Nanobody variants against a chytrid glutaredoxin

The target was a protein from Chytridiomycetes fungi, annotated as a glutaredoxin and possibly one domain of a longer chain. Its site combined one face of a helix with neighboring strands and loops.

Target sequence: MAPRVTLYYSSVSGALMVKKKTSRLQDIFAGRKVEYDLVDVAADEQAKDYMQSKSGKNTLPQVFVDGEYKGGPDEIEEANEDGAVQEFLGLV

Starting nanobody: DVQLVESGGGLVQPGGSLRLSCAASGFTSSIAQMGWFRQAPGKEREFIGAIRVFDDNAYYAVSEKGRFTISRDNSKNTLYLQMNSLRPEDTAVYYCAASTRVVTFDDPERIKYWGQGTLVTVSS

Folding the sequences together gives this model.
Amino acid sequence: MAPRVTLYYSSVSGALMVKKKTSRLQDIFAGRKVEYDLVDVAADEQAKDYMQSKSGKNTLPQVFVDGEYKGGPDEIEEANEDGAVQEFLGLV
Amino acid sequence: DVQLVESGGGLVQPGGSLRLSCAASGFTSSIAQMGWFRQAPGKEREFIGAIRVFDDNAYYAVSEKGRFTISRDNSKNTLYLQMNSLRPEDTAVYYCAASTRVVTFDDPERIKYWGQGTLVTVSS
Repeated sequence: MAPRVTLYYSSVSGALMVKKKTSRLQDIFAGRKVEYDLVDVAADEQAKDYMQSKSGKNTLPQVFVDGEYKGGPDEIEEANEDGAVQEFLGLV
Repeated sequence: DVQLVESGGGLVQPGGSLRLSCAASGFTSSIAQMGWFRQAPGKEREFIGAIRVFDDNAYYAVSEKGRFTISRDNSKNTLYLQMNSLRPEDTAVYYCAASTRVVTFDDPERIKYWGQGTLVTVSS
């Protein structure tokens, strides 16, 4: 079954904080058993445009579920602190 | 065509070391995870460990912690398994695996791409 969750990121970001937030988000997903697709907005301009249009944001990383924006690193951290990542993403 | 080709298997004495390699080619999508499994005769494939390509974060099955190390050479698109302090019970066919998605990698049914395997025999 294909993953419902998509993580938008950039493979070429020079910003250390973006890389750290992306790694942290992936760590949270691994610990909570969340499966996901990765989309590299540096390699796919149409995906970048889609992401920005749907979320209204150009910051990275961004989390989508079933094609709808759910949040970024801060929202996922907050859900993780509450032990409710799956519920926040609407997966349960 | 997607290929994963393992190499470096062979006969090794107990207590010895061996380094396996897995060369990946033919992927049109970026590889998200790579990892190692093994299968002893009459047993199911057993997860050894995996690495997340984005940041080279490696994790291991609890039973293999401390003896095996997974690493990558990004310039060669090659995955390695360093095995130390080998024991006769490590005798198995070792498989490289890869996914273009992030999945529950310790479940072999979640993984689409597999190598053909390389035999490691640990015996006196």

All structures and binding effects described here came from computer prediction, not from experiment. Residues are numbered sequentially along each chain, without an antibody numbering scheme.

The nanobody's CDR2 loop lay against target K19 to D27, while CDR3 ran along target E35 to L38. Each step made one mutation in the current lead, initially the starting design, and only improvements were carried forward.

The first step, F54L, changed a CDR2 phenylalanine that rested against target Y9, K19, T22 and S23. The modelled interaction got weaker, and no reliable pose emerged. Leucine is also hydrophobic, but probably could not cover this patch as a flat ring did.

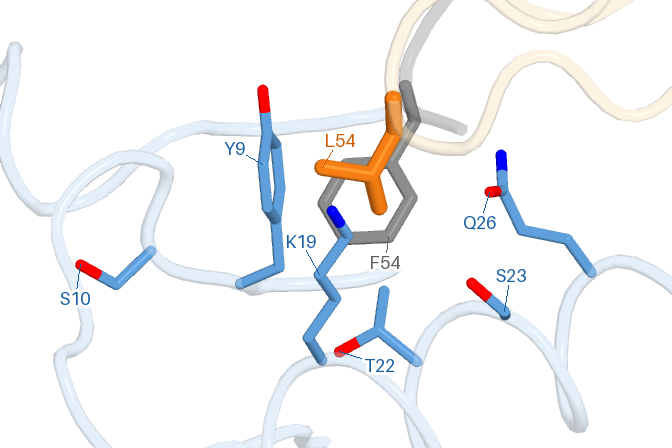
Binder mutation F54L, with the old side chain gray, the new one orange, and target residues including Y9, K19, T22 and S23 blue. Each close-up shows one of several predicted models, with close polar atoms joined by dashes; some don't hold up in repeat predictions, and the text doesn't count them.

F54W replaced the same ring, beside target Y9 and the helix, with a larger one. This was computed to be unfavorable. The new contacts were uncertain, but the result suggested that size and shape mattered as well as aromatic character.

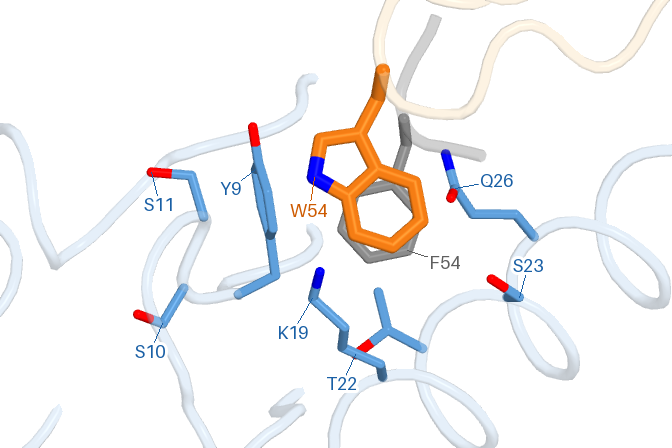
F54W beside target Y9, K19, T22 and S23.

R52N altered a CDR2 arginine that formed a salt bridge with target D27, leaned on Q26 and hydrogen-bonded to the backbone of S23. By the model, the variant was less likely to bind. Its placement was unclear; short, neutral asparagine presumably lacked both the reach and the charge to pair with D27.

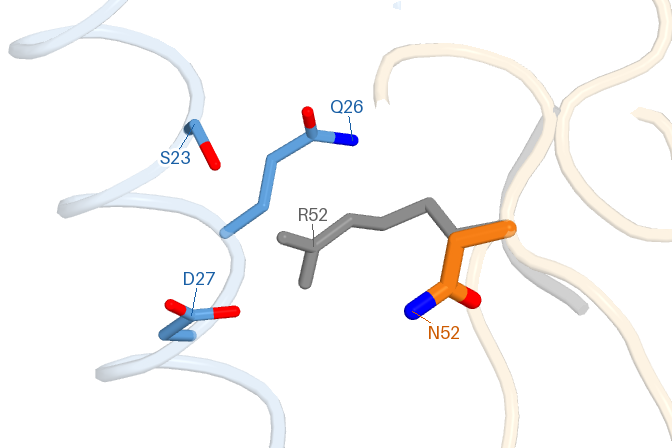
R52N with target S23, Q26 and D27.

F54K put a flexible, charged chain in place of the ring touching target Y9, K19, T22 and S23. The mutation was computed to be unfavorable and gave no dependable pose. Lost packing was a likely cause, perhaps with repulsion from target K19.

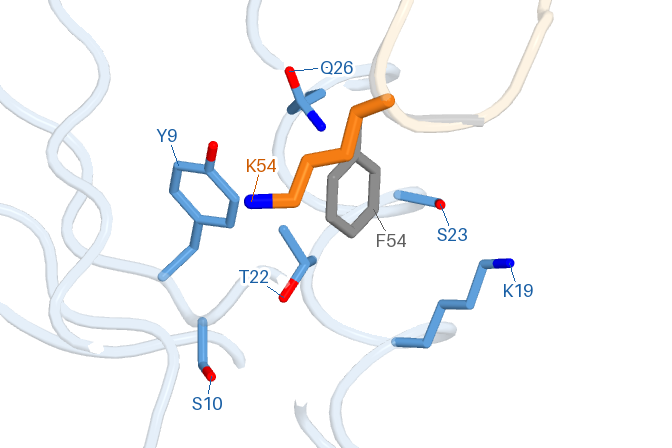
F54K overlaid on the earlier pose, near target Y9, K19, T22 and S23.

In CDR3, V102A trimmed a valine that touched target Y36 and L38 and shared a backbone-to-backbone hydrogen bond with Y36. The modelled interaction weakened, leaving the geometry unresolved. Alanine can make the same backbone bond, so the loss pointed to side-chain packing or to valine's preference for an extended backbone.

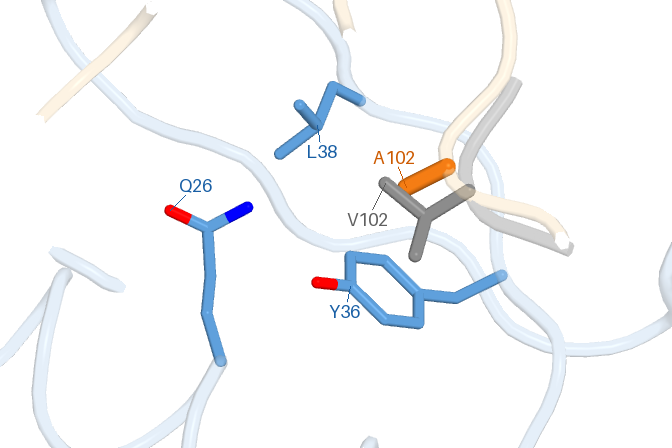
V102A with target Q26, Y36 and L38.

R101E reversed the charge of a CDR3 residue that contacted target A2 and P3 and formed a salt bridge with D37. Binding became less likely, by the model, and the contacts could not be assigned. Glutamate would be expected to repel the aspartate that arginine had attracted.

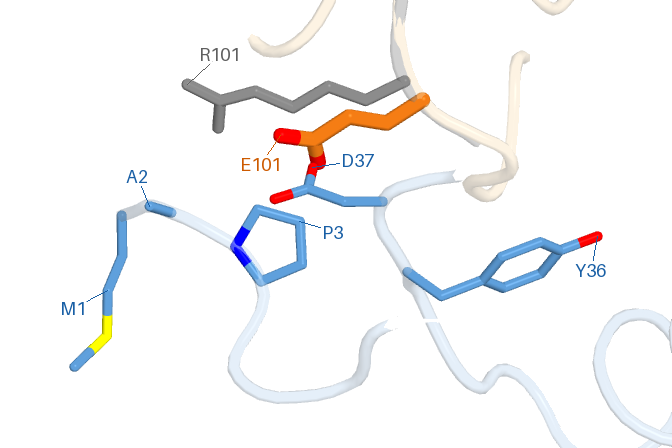
R101E overlaid on the earlier pose, near target A2, P3 and D37.

V102E introduced an acid where the binder's valine met target Y36 and L38. It was computed to be unfavorable. No trustworthy pose resulted, but a carboxylate would probably shed water against these largely nonpolar side chains and gain little in return.

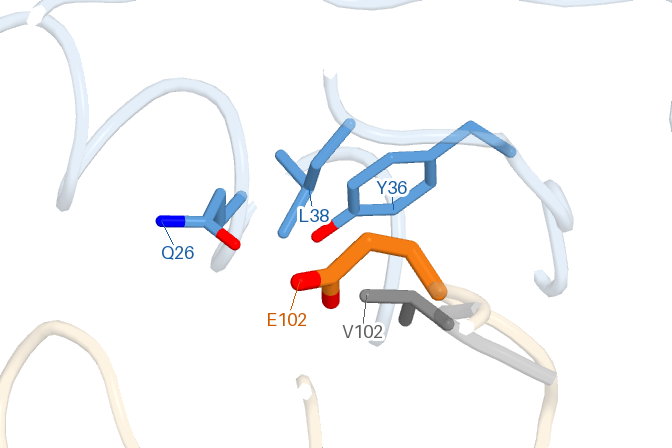
V102E overlaid on the earlier pose, near target Q26, Y36 and L38.

With R52V, a small hydrophobic residue replaced the arginine spanning target S23, Q26 and D27. The modelled interaction grew weaker and its arrangement was uncertain. Valine's side chain can form neither a salt bridge nor a hydrogen bond, which plausibly explained the loss.

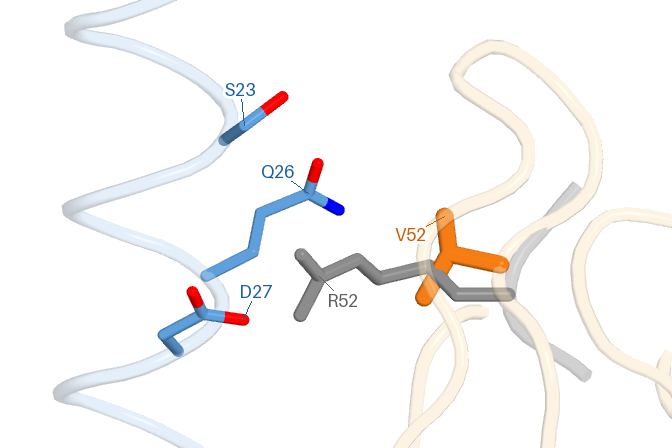
R52V beside target S23, Q26 and D27.

R52K kept a positive charge at the binder position paired with target D27. The model rated this variant less likely to bind and could not place it reliably. Charge alone appeared insufficient: arginine's longer reach and flat tip, with several hydrogen-bond donors, may have let it engage the acid and the backbone together.

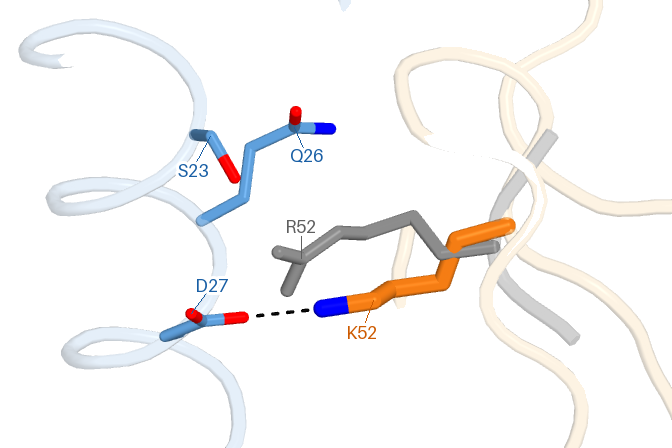
R52K near target S23, Q26 and D27.

V102K exchanged the valine lying against target Y36 and L38 for lysine. The computed effect was unfavorable, with no well-defined pose. Taken with alanine and glutamate, this suggested a preference for a compact, branched, nonpolar side chain.

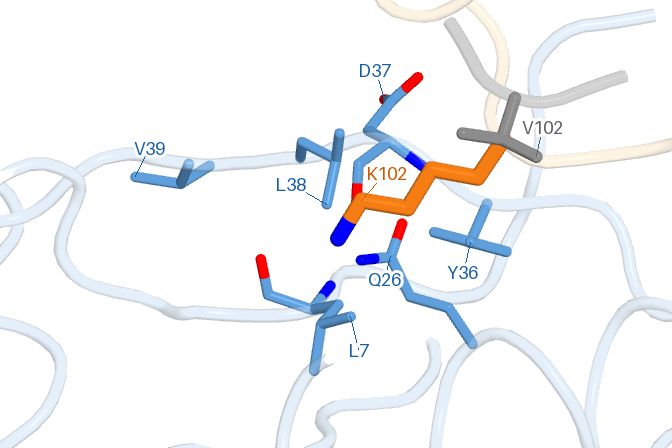
V102K overlaid on the earlier pose, near target Y36, D37 and L38.

D55S changed a CDR2 aspartate that hydrogen-bonded to target S23. A weaker modelled interaction followed, and serine's contacts remained unclear. Its shorter, neutral side chain may have been a poorer partner for the target hydroxyl.

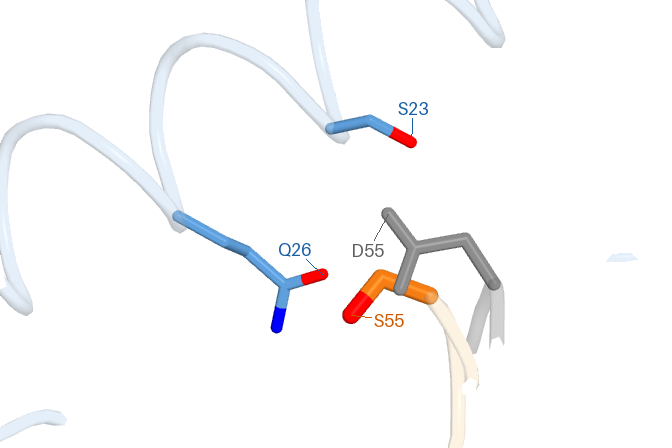
D55S with target S23 and Q26.

N57K replaced a CDR2 asparagine that had no consistent contact with the target. The mutation was computed to be favorable, and the variant became the current lead. K57 formed a salt bridge with target D27, so the gain probably came from offering that acid another positive partner besides binder R52.

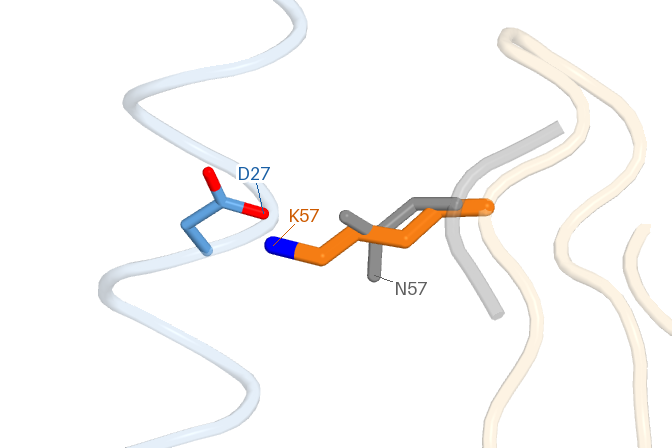
N57K beside target D27.

Next door in CDR2, A58T enlarged an alanine that also lacked a lasting target contact. By the model, this design was more likely to bind, and T58 joined K57 in the current lead. Threonine made no steady contact either, so the contacts did not explain the gain.

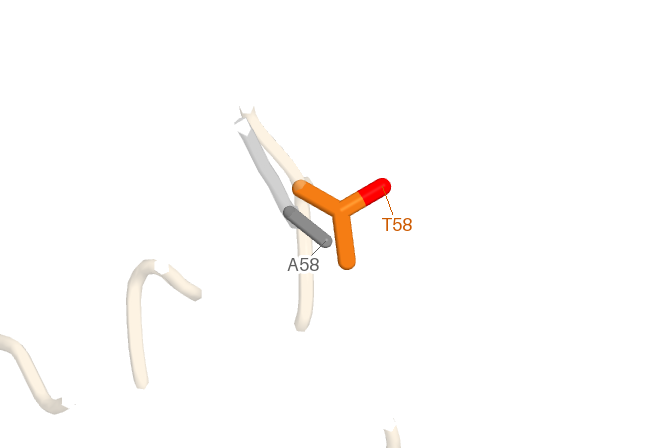
A58T, with no target residue close enough to be drawn.

D55S was then applied to this updated lead, again removing the aspartate bonded to target S23. The modelled interaction got much weaker, and no reliable pose was found. The mutations at binder positions 57 and 58 had apparently not made the aspartate dispensable.

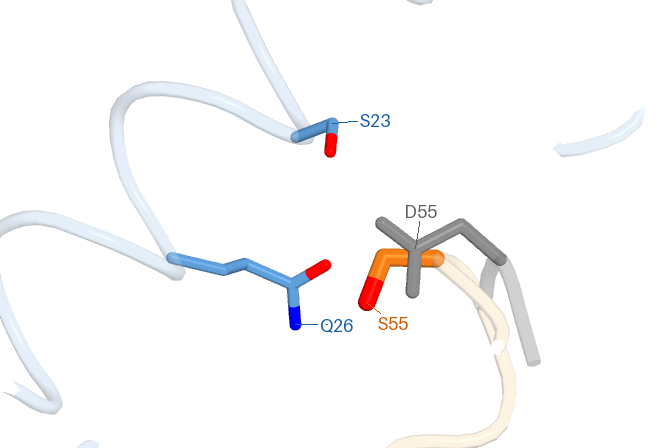
D55S near target S23 and Q26.

I111Y placed tyrosine at a CDR3 position where isoleucine had no regular target partner. It was computed to be favorable and was added to the current lead. Y111 likewise had no persistent contact, but binder R101 now rested against target R4. An indirect adjustment of the loop was one possible explanation.

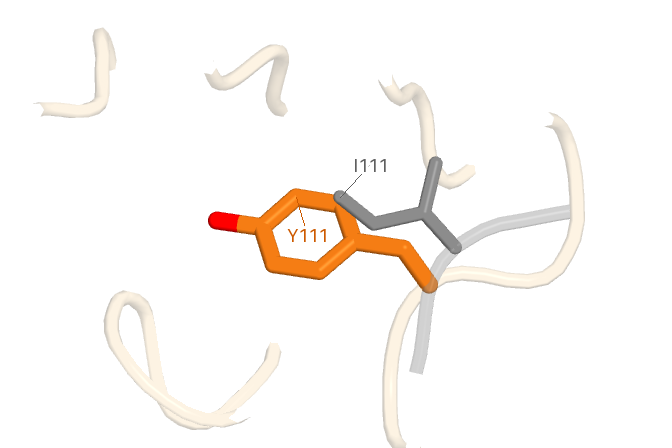
I111Y, with no target residue near enough to be shown.

R52E reversed the charge of the binder arginine, which in the current lead paired with target D27, lay against Q26 and hydrogen-bonded to the Q26 backbone. The variant was far less likely to bind, by the model. Its pose was unresolved, but glutamate probably lost the polar bonds and repelled D27 as well.

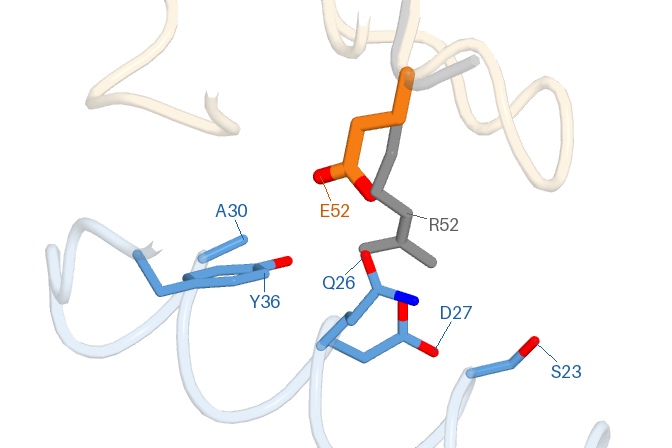
R52E overlaid on the earlier pose, near target S23, Q26 and D27.

The best design overall carried N57K, A58T and I111Y. Its modelled interaction was much stronger than that of the start, and its interface was predicted with confidence.

Final nanobody: DVQLVESGGGLVQPGGSLRLSCAASGFTSSIAQMGWFRQAPGKEREFIGAIRVFDDKTYYAVSEKGRFTISRDNSKNTLYLQMNSLRPEDTAVYYCAASTRVVTFDDPERYKYWGQGTLVTVSS

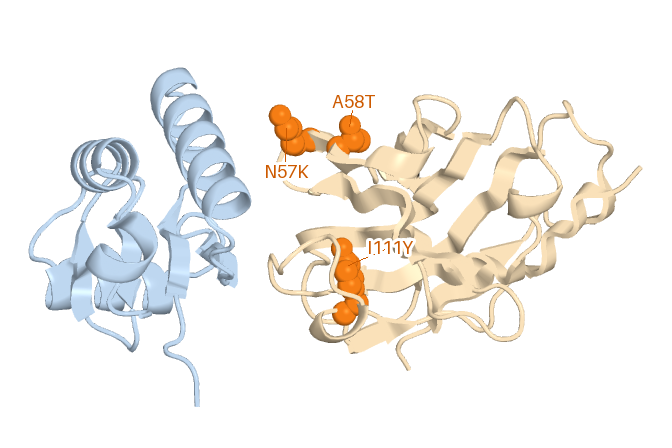
The whole final complex, with the target pale blue, the binder pale orange and the side chains that differ from the start as orange spheres.

Against the target helix, the predictions favored three specific CDR2 side chains: arginine at 52 for target D27 and the adjacent backbone, phenylalanine at 54 for the patch around target Y9, K19 and T22, and aspartate at 55 for target S23, even though it ended up near the like-charged D27. In CDR3 they favored arginine at 101 for target D37, despite the nearby positive charge of target R4, and valine at 102 against target Y36 and L38. Binder V103, T104 and R110 engaged target E35, and binder Y59 touched target A30, though none of these was varied.

The computed gains came from binder positions outside this core: lysine at 57, threonine at 58 and tyrosine at 111. Only the lysine gained a direct contact, and its salt bridge was not among the steady contacts of the final model. The predictions argued against shortening or reversing the charged side chains at 52 and 101 in the ways tried, swapping D55 for serine, resizing F54, trimming V102, or putting charge at either hydrophobic position. Even mutations as conservative as R52K and F54W were computed to be unfavorable.